# Reading a nanobody interface, mutation by mutation

The target is a Fido domain-containing protein from Agaricomycetidae.

Target sequence: MAAHAPRLARLFSPTFARAINAQIVYPATSQVINPNELEFALAKPLHKAHYQLESSAADLAASLSYGIIKGHPFLDGNKRTAFFLANEYVRAQGLPGLADGGKVGCP

Starting nanobody, numbered sequentially rather than by an antibody scheme: QVQLQESGGGLVQPGGSLRLSCAASGSVSSIISMGWYRQAPGKQRELVAAINRSGNTDYADSVKGRFTISRDNAKNTVYLQMNSLKPEDTAVYYCTAFLSTGYPLYWGQGTQVTVSS

Predicted structure:
């Protein structure tokens, strides 16, 4: 759904992914060593959702985690960050309408 | 705004090879990655291959080992080398470009690839 995709893109932005990695590697400093790989990995599930309509939330989450692990965008914590983001993606998809706000628009 | 011009499609025998090209123009500095989707008659579109500005690639399982995507950054052009072609590869192939987070892909007009005896 189109409204879902823009909203999820905001939730799984490079800014959000960097914040998660920073928490995961603390007290070490979070560092993005391959920013193009980070953007590439974060876009993959969104494009799959838009253009390969048979994809499940689990398939999209797997695509996200694989992209981060393969692309190795961070100095450290790539697997843990990938797992966290994939789980948050599944949780976001499993909460239809993000219920109590009624704020998830269908485009 | 990005415009995409595909070329290189055609008819080829099984086991043969074909090379697709896609030149990007317009706001090319905003392109994060380029790639190829394909759509066979009666089927949904599927990602074939993508390549980002750093040269890292992603491939559909069905084409790994047979297709290679590459990029000429100076010309803002991507290539899809298709080897060991099978009838199942018959489709319209679309060049795509991904710009800034949150936007849909830009799409070319498509080029027909037909693999037939």
């Amino acid at each position: 759904m189109a409204a879902h995709a823009p909203r999820l893109a905001r939730l799984f932005s490079p800014t959000f992914a960097r914040a998660i990695n920073a928490q995961i590697v603390y007290p070490a400093t979070s560092q993005v060593i391959n920013p193009n790989e980070l953007e590439f990995a974060l876009a993959k599930p969104l494009h799959k959702a838009h253009y390969q309509l048979e994809s499940s939330a689990a398939d999209l989450a797997a695509s996200l985690s694989y992209g981060i692990i393969k692309g190795h965008p961070f100095l450290d914590g790539n697997k843990r960050t990938a797992f966290f983001l994939a789980n948050e993606y599944v949780r976001a998809q499993g909460l239809p309408g993000l219920a109590d706000g009624g704020k998830v628009g269908c485009p | 705004q990005v415009q995409l011009q595909e070329s290189g499609g055609g008819l080829v025998q099984p086991g043969g090879s074909l090379r697709l090209s896609c030149a990007a123009s317009g706001s090319v500095s905003s392109i994060i990655s380029m790639g190829w989707y394909r759509q066979a008659p009666g089927k949904q579109r599927e990602l074939v291959a993508a390549i980002n500005r750093s040269g890292n690639t992603d491939y559909a399982d069905s084409v790994k080992g047979r297709f290679t995507i590459s990029r000429d950054n100076a010309k803002n052009t991507v290539y899809l080398q298709m080897n060991s072609l099978k009838p199942e590869d018959t489709a319209v192939y679309y060049c795509t470009a991904f710009l800034s987070t949150g936007y849909p892909l830009y799409w070319g007009q498509g080029t027909q690839v037909t693999v037939s005896s």

Every structure and every effect on binding described here is a computed prediction, not a measurement.

## 1. Y103W and L105I

Would the Y103W, L105I candidate bind more weakly than the starting nanobody, our reference, or more strongly?

Prediction: More weakly, most likely.

In the binder's CDR3, Y103 only grazes target H47, while L105 rests against target H47 and Y51 and makes a backbone hydrogen bond to the latter. The candidate has no reliable pose, so we cannot tell whether the larger ring or the altered branching is responsible.

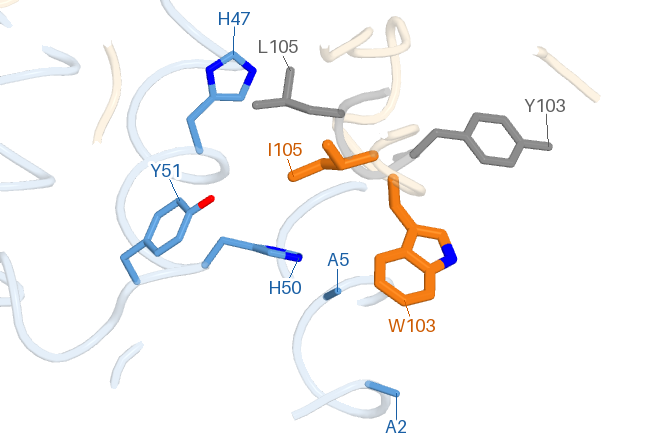
Y103W and L105I near target H47, H50 and Y51, with old side chains in gray, new ones in orange and target residues in blue. Here and below, any dashes link polar atoms that lie close in one sampled model; the description keeps to bonds found in a majority of the models.

## 2. A50Y, D58E and T101D

If A50Y, D58E and T101D were made together, would the nanobody lose grip?

Prediction: Yes, its grip would loosen.

In CDR2, A50 and D58 lie against target F40, and D58 forms a salt bridge with target K44. T101, in CDR3, skims target A9 and P14. The new contacts are uncertain, but tyrosine may crowd the space that alanine fits, and glutamate's extra length may misplace the charge.

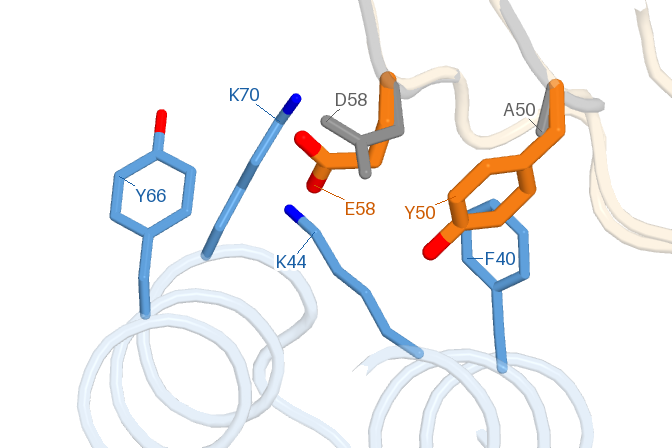
D58E and A50Y, overlaid on the reference pose, with target F40, K44, Y66 and K70.

## 3. I32L, N52A and S54N

Will the target be bound less tightly after I32L, N52A and S54N?

Prediction: Yes, less tightly.

I32 in CDR1 touches target E39. In CDR2, N52 hydrogen-bonds to target E37 and leans on F40, while binder S54 only brushes E37. Alanine cannot supply asparagine's side-chain hydrogen bond, a plausible cost, though the mutations come together and yield no dependable pose.

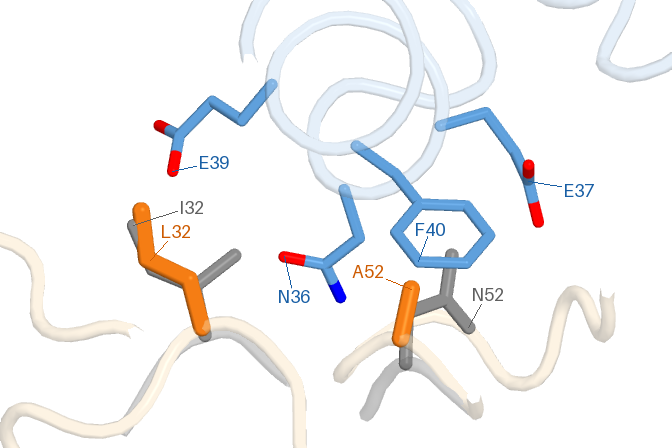
I32L and N52A, placed on the reference pose, with target N36, E37, E39 and F40.

## 4. Y103W

Would Y103W alone weaken binding or strengthen it?

Prediction: Weaken it, most likely.

Binder Y103 sits at the fringe of this interface, scarcely reaching target H47, and the tryptophan candidate cannot be placed with confidence. Perhaps this arrangement offers a larger ring nowhere to settle.

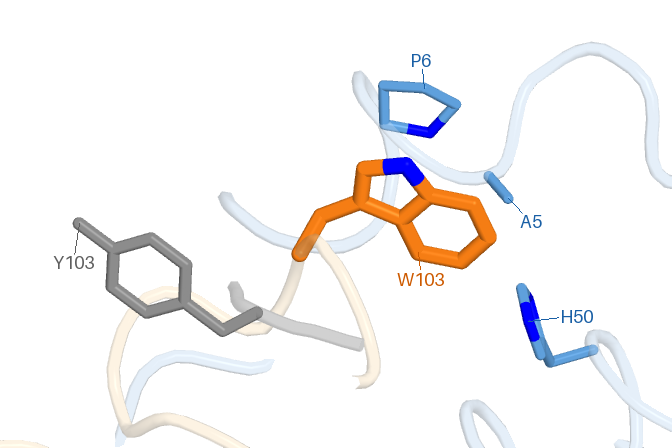
Y103W with target A5, P6 and H50.

## 5. S33D

Would S33D cost the nanobody some of its grip?

Prediction: Yes, its hold would slacken.

S33, in CDR1, lies against target F40. No trustworthy pose shows where the aspartate goes. A charge beside a hydrophobic ring is costly without a polar partner, and in this background it may lack one.

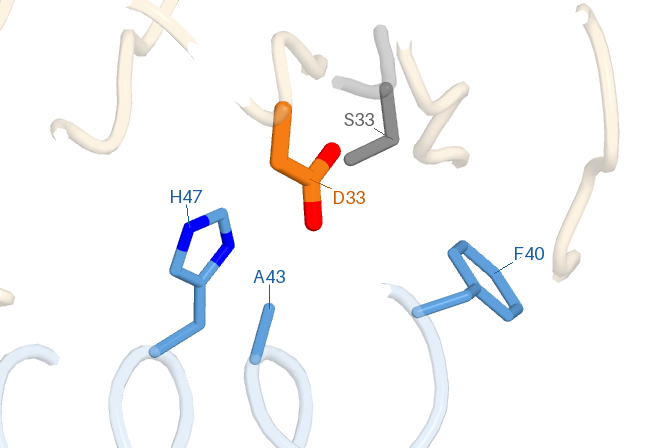
S33D with target F40, A43 and H47.

## 6. A50V, T101S and Y103F

Will A50V, T101S and Y103F leave the target less tightly bound?

Prediction: Yes, less tightly.

Valine adds bulk where binder A50 meets target F40. Serine removes a methyl group near target A9 and P14, and phenylalanine removes a hydroxyl from the ring near target H47. With the resulting pose uncertain, the contacts do not say which of these conservative changes matters.

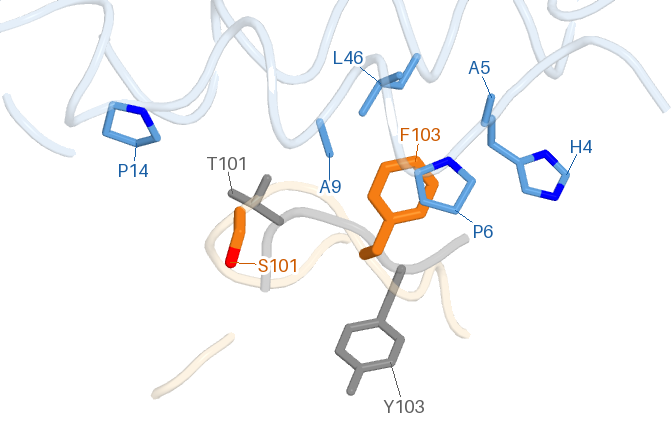
Y103F and T101S with target residues including A9, P14 and L46.

## 7. N56S

Would the N56S candidate bind more weakly than the reference, or more strongly?

Prediction: More strongly, most likely.

N56, in CDR2, both presses against target E37 and hydrogen-bonds to it. Serine keeps the bond without that packing, which suggests that a short hydroxyl side chain serves the carboxylate with less crowding. N56S is carried forward in the new reference.

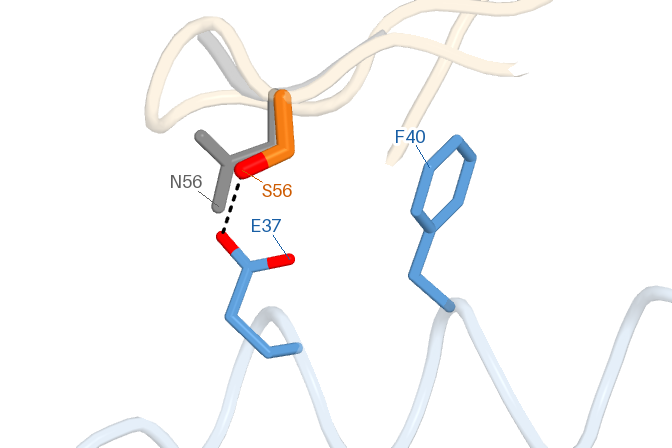
N56S with target E37 and F40.

## 8. S33D, F98I and P104Q

If S33D, F98I and P104Q were added, would the nanobody lose grip?

Prediction: No, its grip would tighten.

The pose shifts. Binder D33 keeps serine's contact with target F40 and adds a hydrogen bond to target H47. In CDR3, I98 touches target A43 and H47, as phenylalanine does, and also reaches L46. Binder Q104 has no lasting contact, where proline grazes target Y51.

The framework adjusts too: binder Y37 and L47 now meet target H47, with Y37 hydrogen-bonding to it. Binder L47 loses its backbone bond to target Q52, and binder Q44 and D58 stop packing against target E54 and K44, respectively.

S33D alone is unfavorable in candidate 5, so the shifted pose may be what gives aspartate a partner. No single mutation can take the credit, and all three join the reference.

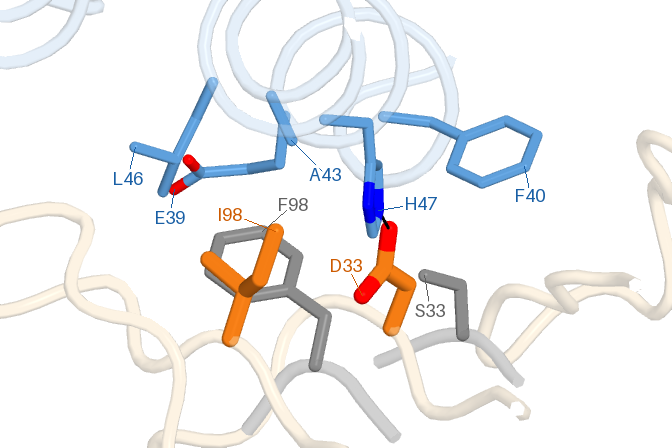
F98I and S33D with target F40, A43, L46 and H47.

## 9. I32Y, S54D and L105I

Will the target be held less tightly after I32Y, S54D and L105I?

Prediction: Yes, far less tightly.

In the current reference, binder I32 touches target E39, S54 hydrogen-bonds to target N36, and L105 rests on target H50. The candidate finds no convincing pose. Aspartate might be repelled by the nearby target E37, and either of the other mutations could disturb packing.

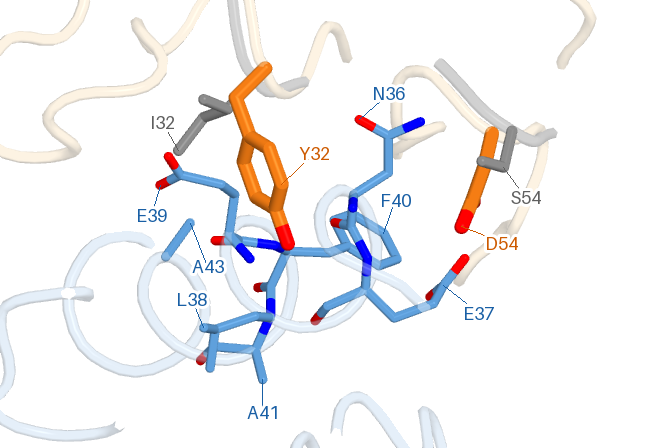
I32Y and S54D, superimposed on the reference pose, with target N36, E37, E39 and F40.

## 10. S54N and Y103I

Would S54N with Y103I make binding weaker or stronger?

Prediction: Much weaker, most likely.

Binder Y103 is no longer at the fringe: it lies against target A9 and L42 and hydrogen-bonds to E39. Isoleucine offers neither ring nor hydroxyl, and S54N may upset the bond to target N36. Both explanations are inferences, since the new contacts are unresolved.

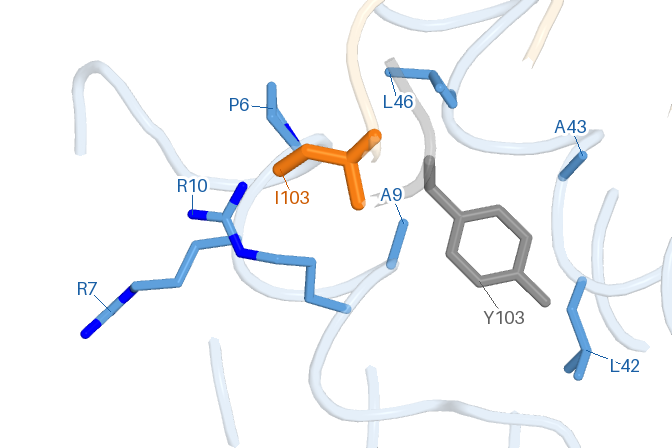
Y103I with target residues including A9, R10, L42 and L46.

## 11. I51L

If I51L were made, would the nanobody's grip loosen?

Prediction: Yes, it would loosen greatly.

This CDR2 position hardly reaches target F40 with either side chain. Elsewhere, binder R53 gains a salt bridge to target E39, and binder Y37 loses its packing against target H47. These small changes do not explain so large a drop.

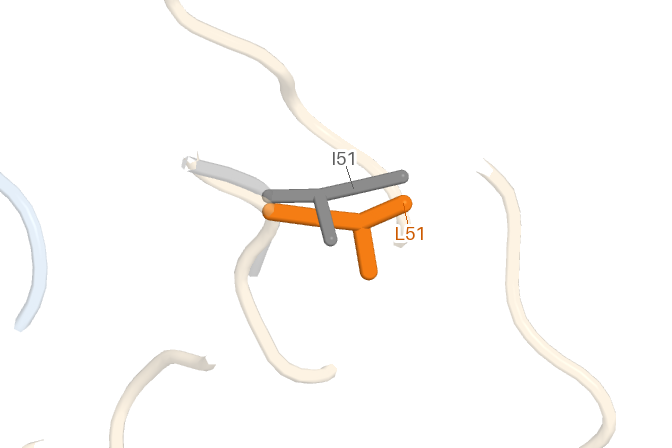
I51L, with no target residue close enough to be drawn.

## 12. R53T and Y103N

Will the target be bound less tightly after R53T and Y103N?

Prediction: Yes, far less tightly.

R53, in CDR2, only skims target N36, but threonine removes a positive charge near an acidic stretch. Asparagine at binder position 103 is probably too small and polar to cover target A9 and L42. No reliable pose is available to test either idea.

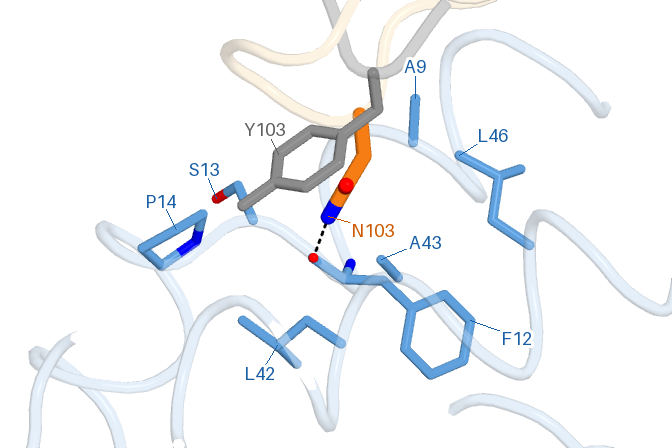
Y103N with target residues including A9, P14, L42 and L46.

## 13. D58G

Would the D58G candidate be a weaker or a stronger binder than the reference?

Prediction: Much weaker, most likely.

Binder D58 touches target F40 and pairs with the charge of target K44. Glycine removes the side chain and makes the backbone more flexible, and the pose becomes uncertain. Because this mutation stands alone, the position clearly matters to the prediction, probably through its salt bridge.

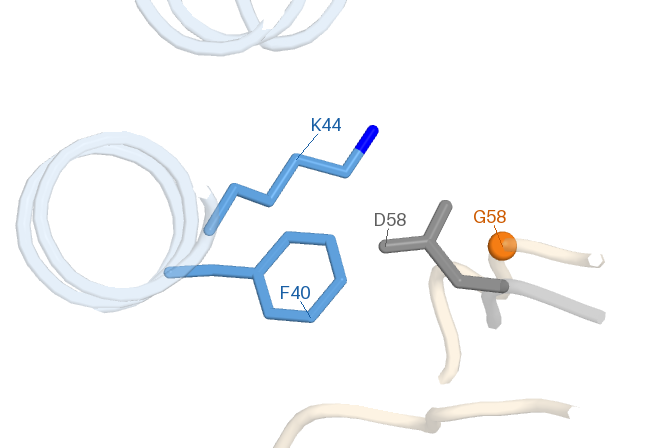
D58G with target F40 and K44.

## 14. A50W and Y103V

Would the nanobody lose grip with A50W and Y103V?

Prediction: Yes, a great deal of it.

Tryptophan puts a very large side chain where binder A50 fits against target F40, while valine shortens the reach toward target A9 and L42 and cannot hydrogen-bond to E39. The candidate has no settled placement, but crowding at one site and a gap at the other are both plausible.

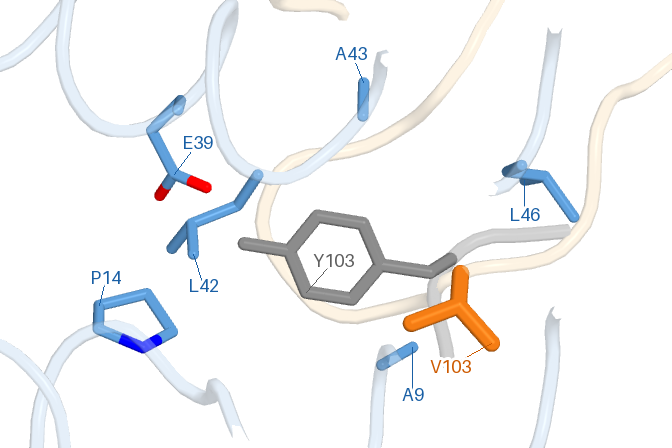
Y103V, laid onto the reference pose, with target A9, P14, E39 and L42.

## 15. S54Y and Y103H

Will S54Y and Y103H leave the target less tightly held?

Prediction: Yes, much less tightly.

Histidine keeps a ring at binder position 103, but a smaller, more polar one for target A9 and L42. Tyrosine may be too long to reproduce the bond from binder S54 to target N36. The new pose is too doubtful to separate these effects.

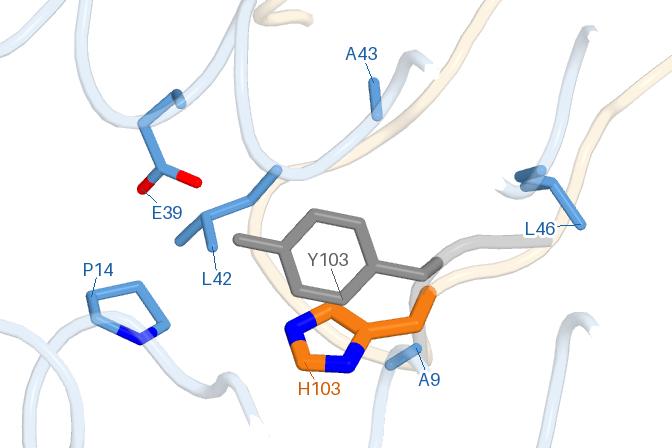
Y103H, overlaid on the reference pose, with target A9, P14, E39 and L42.

## 16. G102D and Y103W

Would the G102D, Y103W candidate bind more weakly than the reference, or more strongly?

Prediction: Far more strongly, most likely.

Binder W103 gives up tyrosine's hydrogen bond to target E39 but spreads across target A9, R10, P14, E39, L42 and A43. Binder D102 just reaches target R10, where glycine makes no steady contact, and may add some charge attraction. Binder N52 gains a hydrogen bond to the backbone of target N36, while binder Y37 and D58 lose packing against target H47 and F40, respectively.

Recall that Y103W is unfavorable in candidate 4. The pose has since shifted, apparently bringing this position to a largely nonpolar patch that suits the broad indole ring. The contribution of G102D cannot be separated, and both mutations enter the reference.

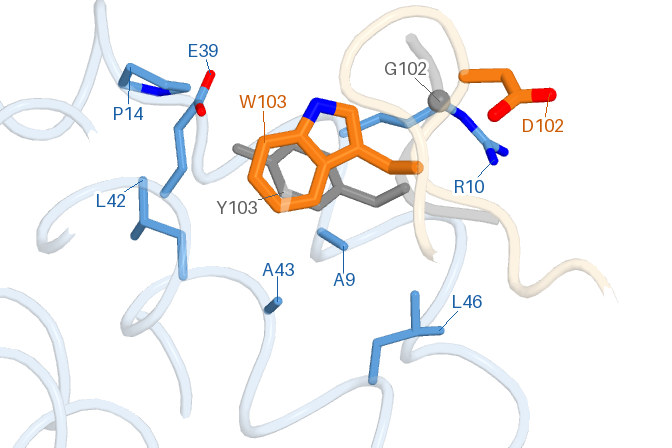
Y103W and G102D with target A9, R10, P14, E39, L42 and A43.

## 17. I98F and S100T

If I98F and S100T were made, would the nanobody lose grip?

Prediction: Yes, its grip would loosen.

In CDR3, position 98 still contacts target L46 and H47, and position 100 still only brushes target E39. Binder W103, however, trades packing against target E39 for L46, and binder N52 loses its bond to the backbone of target N36. The added bulk may nudge the interface out of register. Neither mutation is kept.

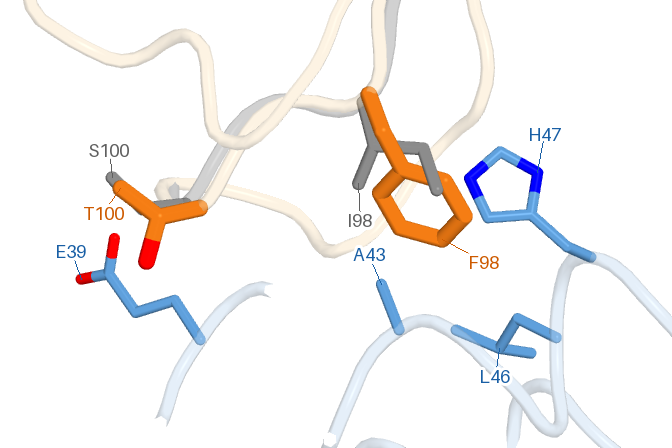
I98F and S100T with target E39, A43, L46 and H47.

## What this target wants from a binder

The best design is candidate 16, carrying S33D, N56S, F98I, G102D, Y103W and P104Q. It is predicted to bind far better than the start, with a confidently modelled interface.

Final sequence: QVQLQESGGGLVQPGGSLRLSCAASGSVSSIIDMGWYRQAPGKQRELVAAINRSGSTDYADSVKGRFTISRDNAKNTVYLQMNSLKPEDTAVYYCTAILSTDWQLYWGQGTQVTVSS

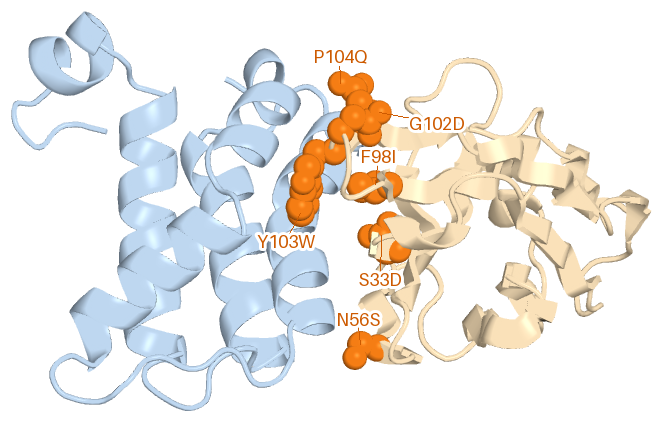
The final complex, with the target in pale blue, the binder in pale orange and side chains that differ from the start as orange spheres.

The predictions favor small residues around target F40, with polar partners for its neighbors. Binder A50 lies against that ring, N52 and S56 hydrogen-bond to target E37, S54 to target N36, and D33 to target H47. Complementary charges flank them, with binder D58 meeting target K44 and binder R53 meeting target E39. Serine at 56 and aspartate at 58 have the most direct support, since each is tested by a lone mutation.

In CDR3, the predictions favor isoleucine at 98 against target L46 and H47, leucine at 105 against target H50, and tryptophan at 103 over target A9, P14 and L42. The framework contributes too, with binder Y37 and L47 engaging target H47 and Y51.

They argue against glycine at binder position 58 and leucine at 51. Larger residues at 50 or 54 and smaller ones at 103 also fare poorly, though always alongside other mutations. Above all, the predicted preferences depend on context: D33 and W103 each set back the starting nanobody, yet both belong to the best design, where the shifted pose appears to give them partners.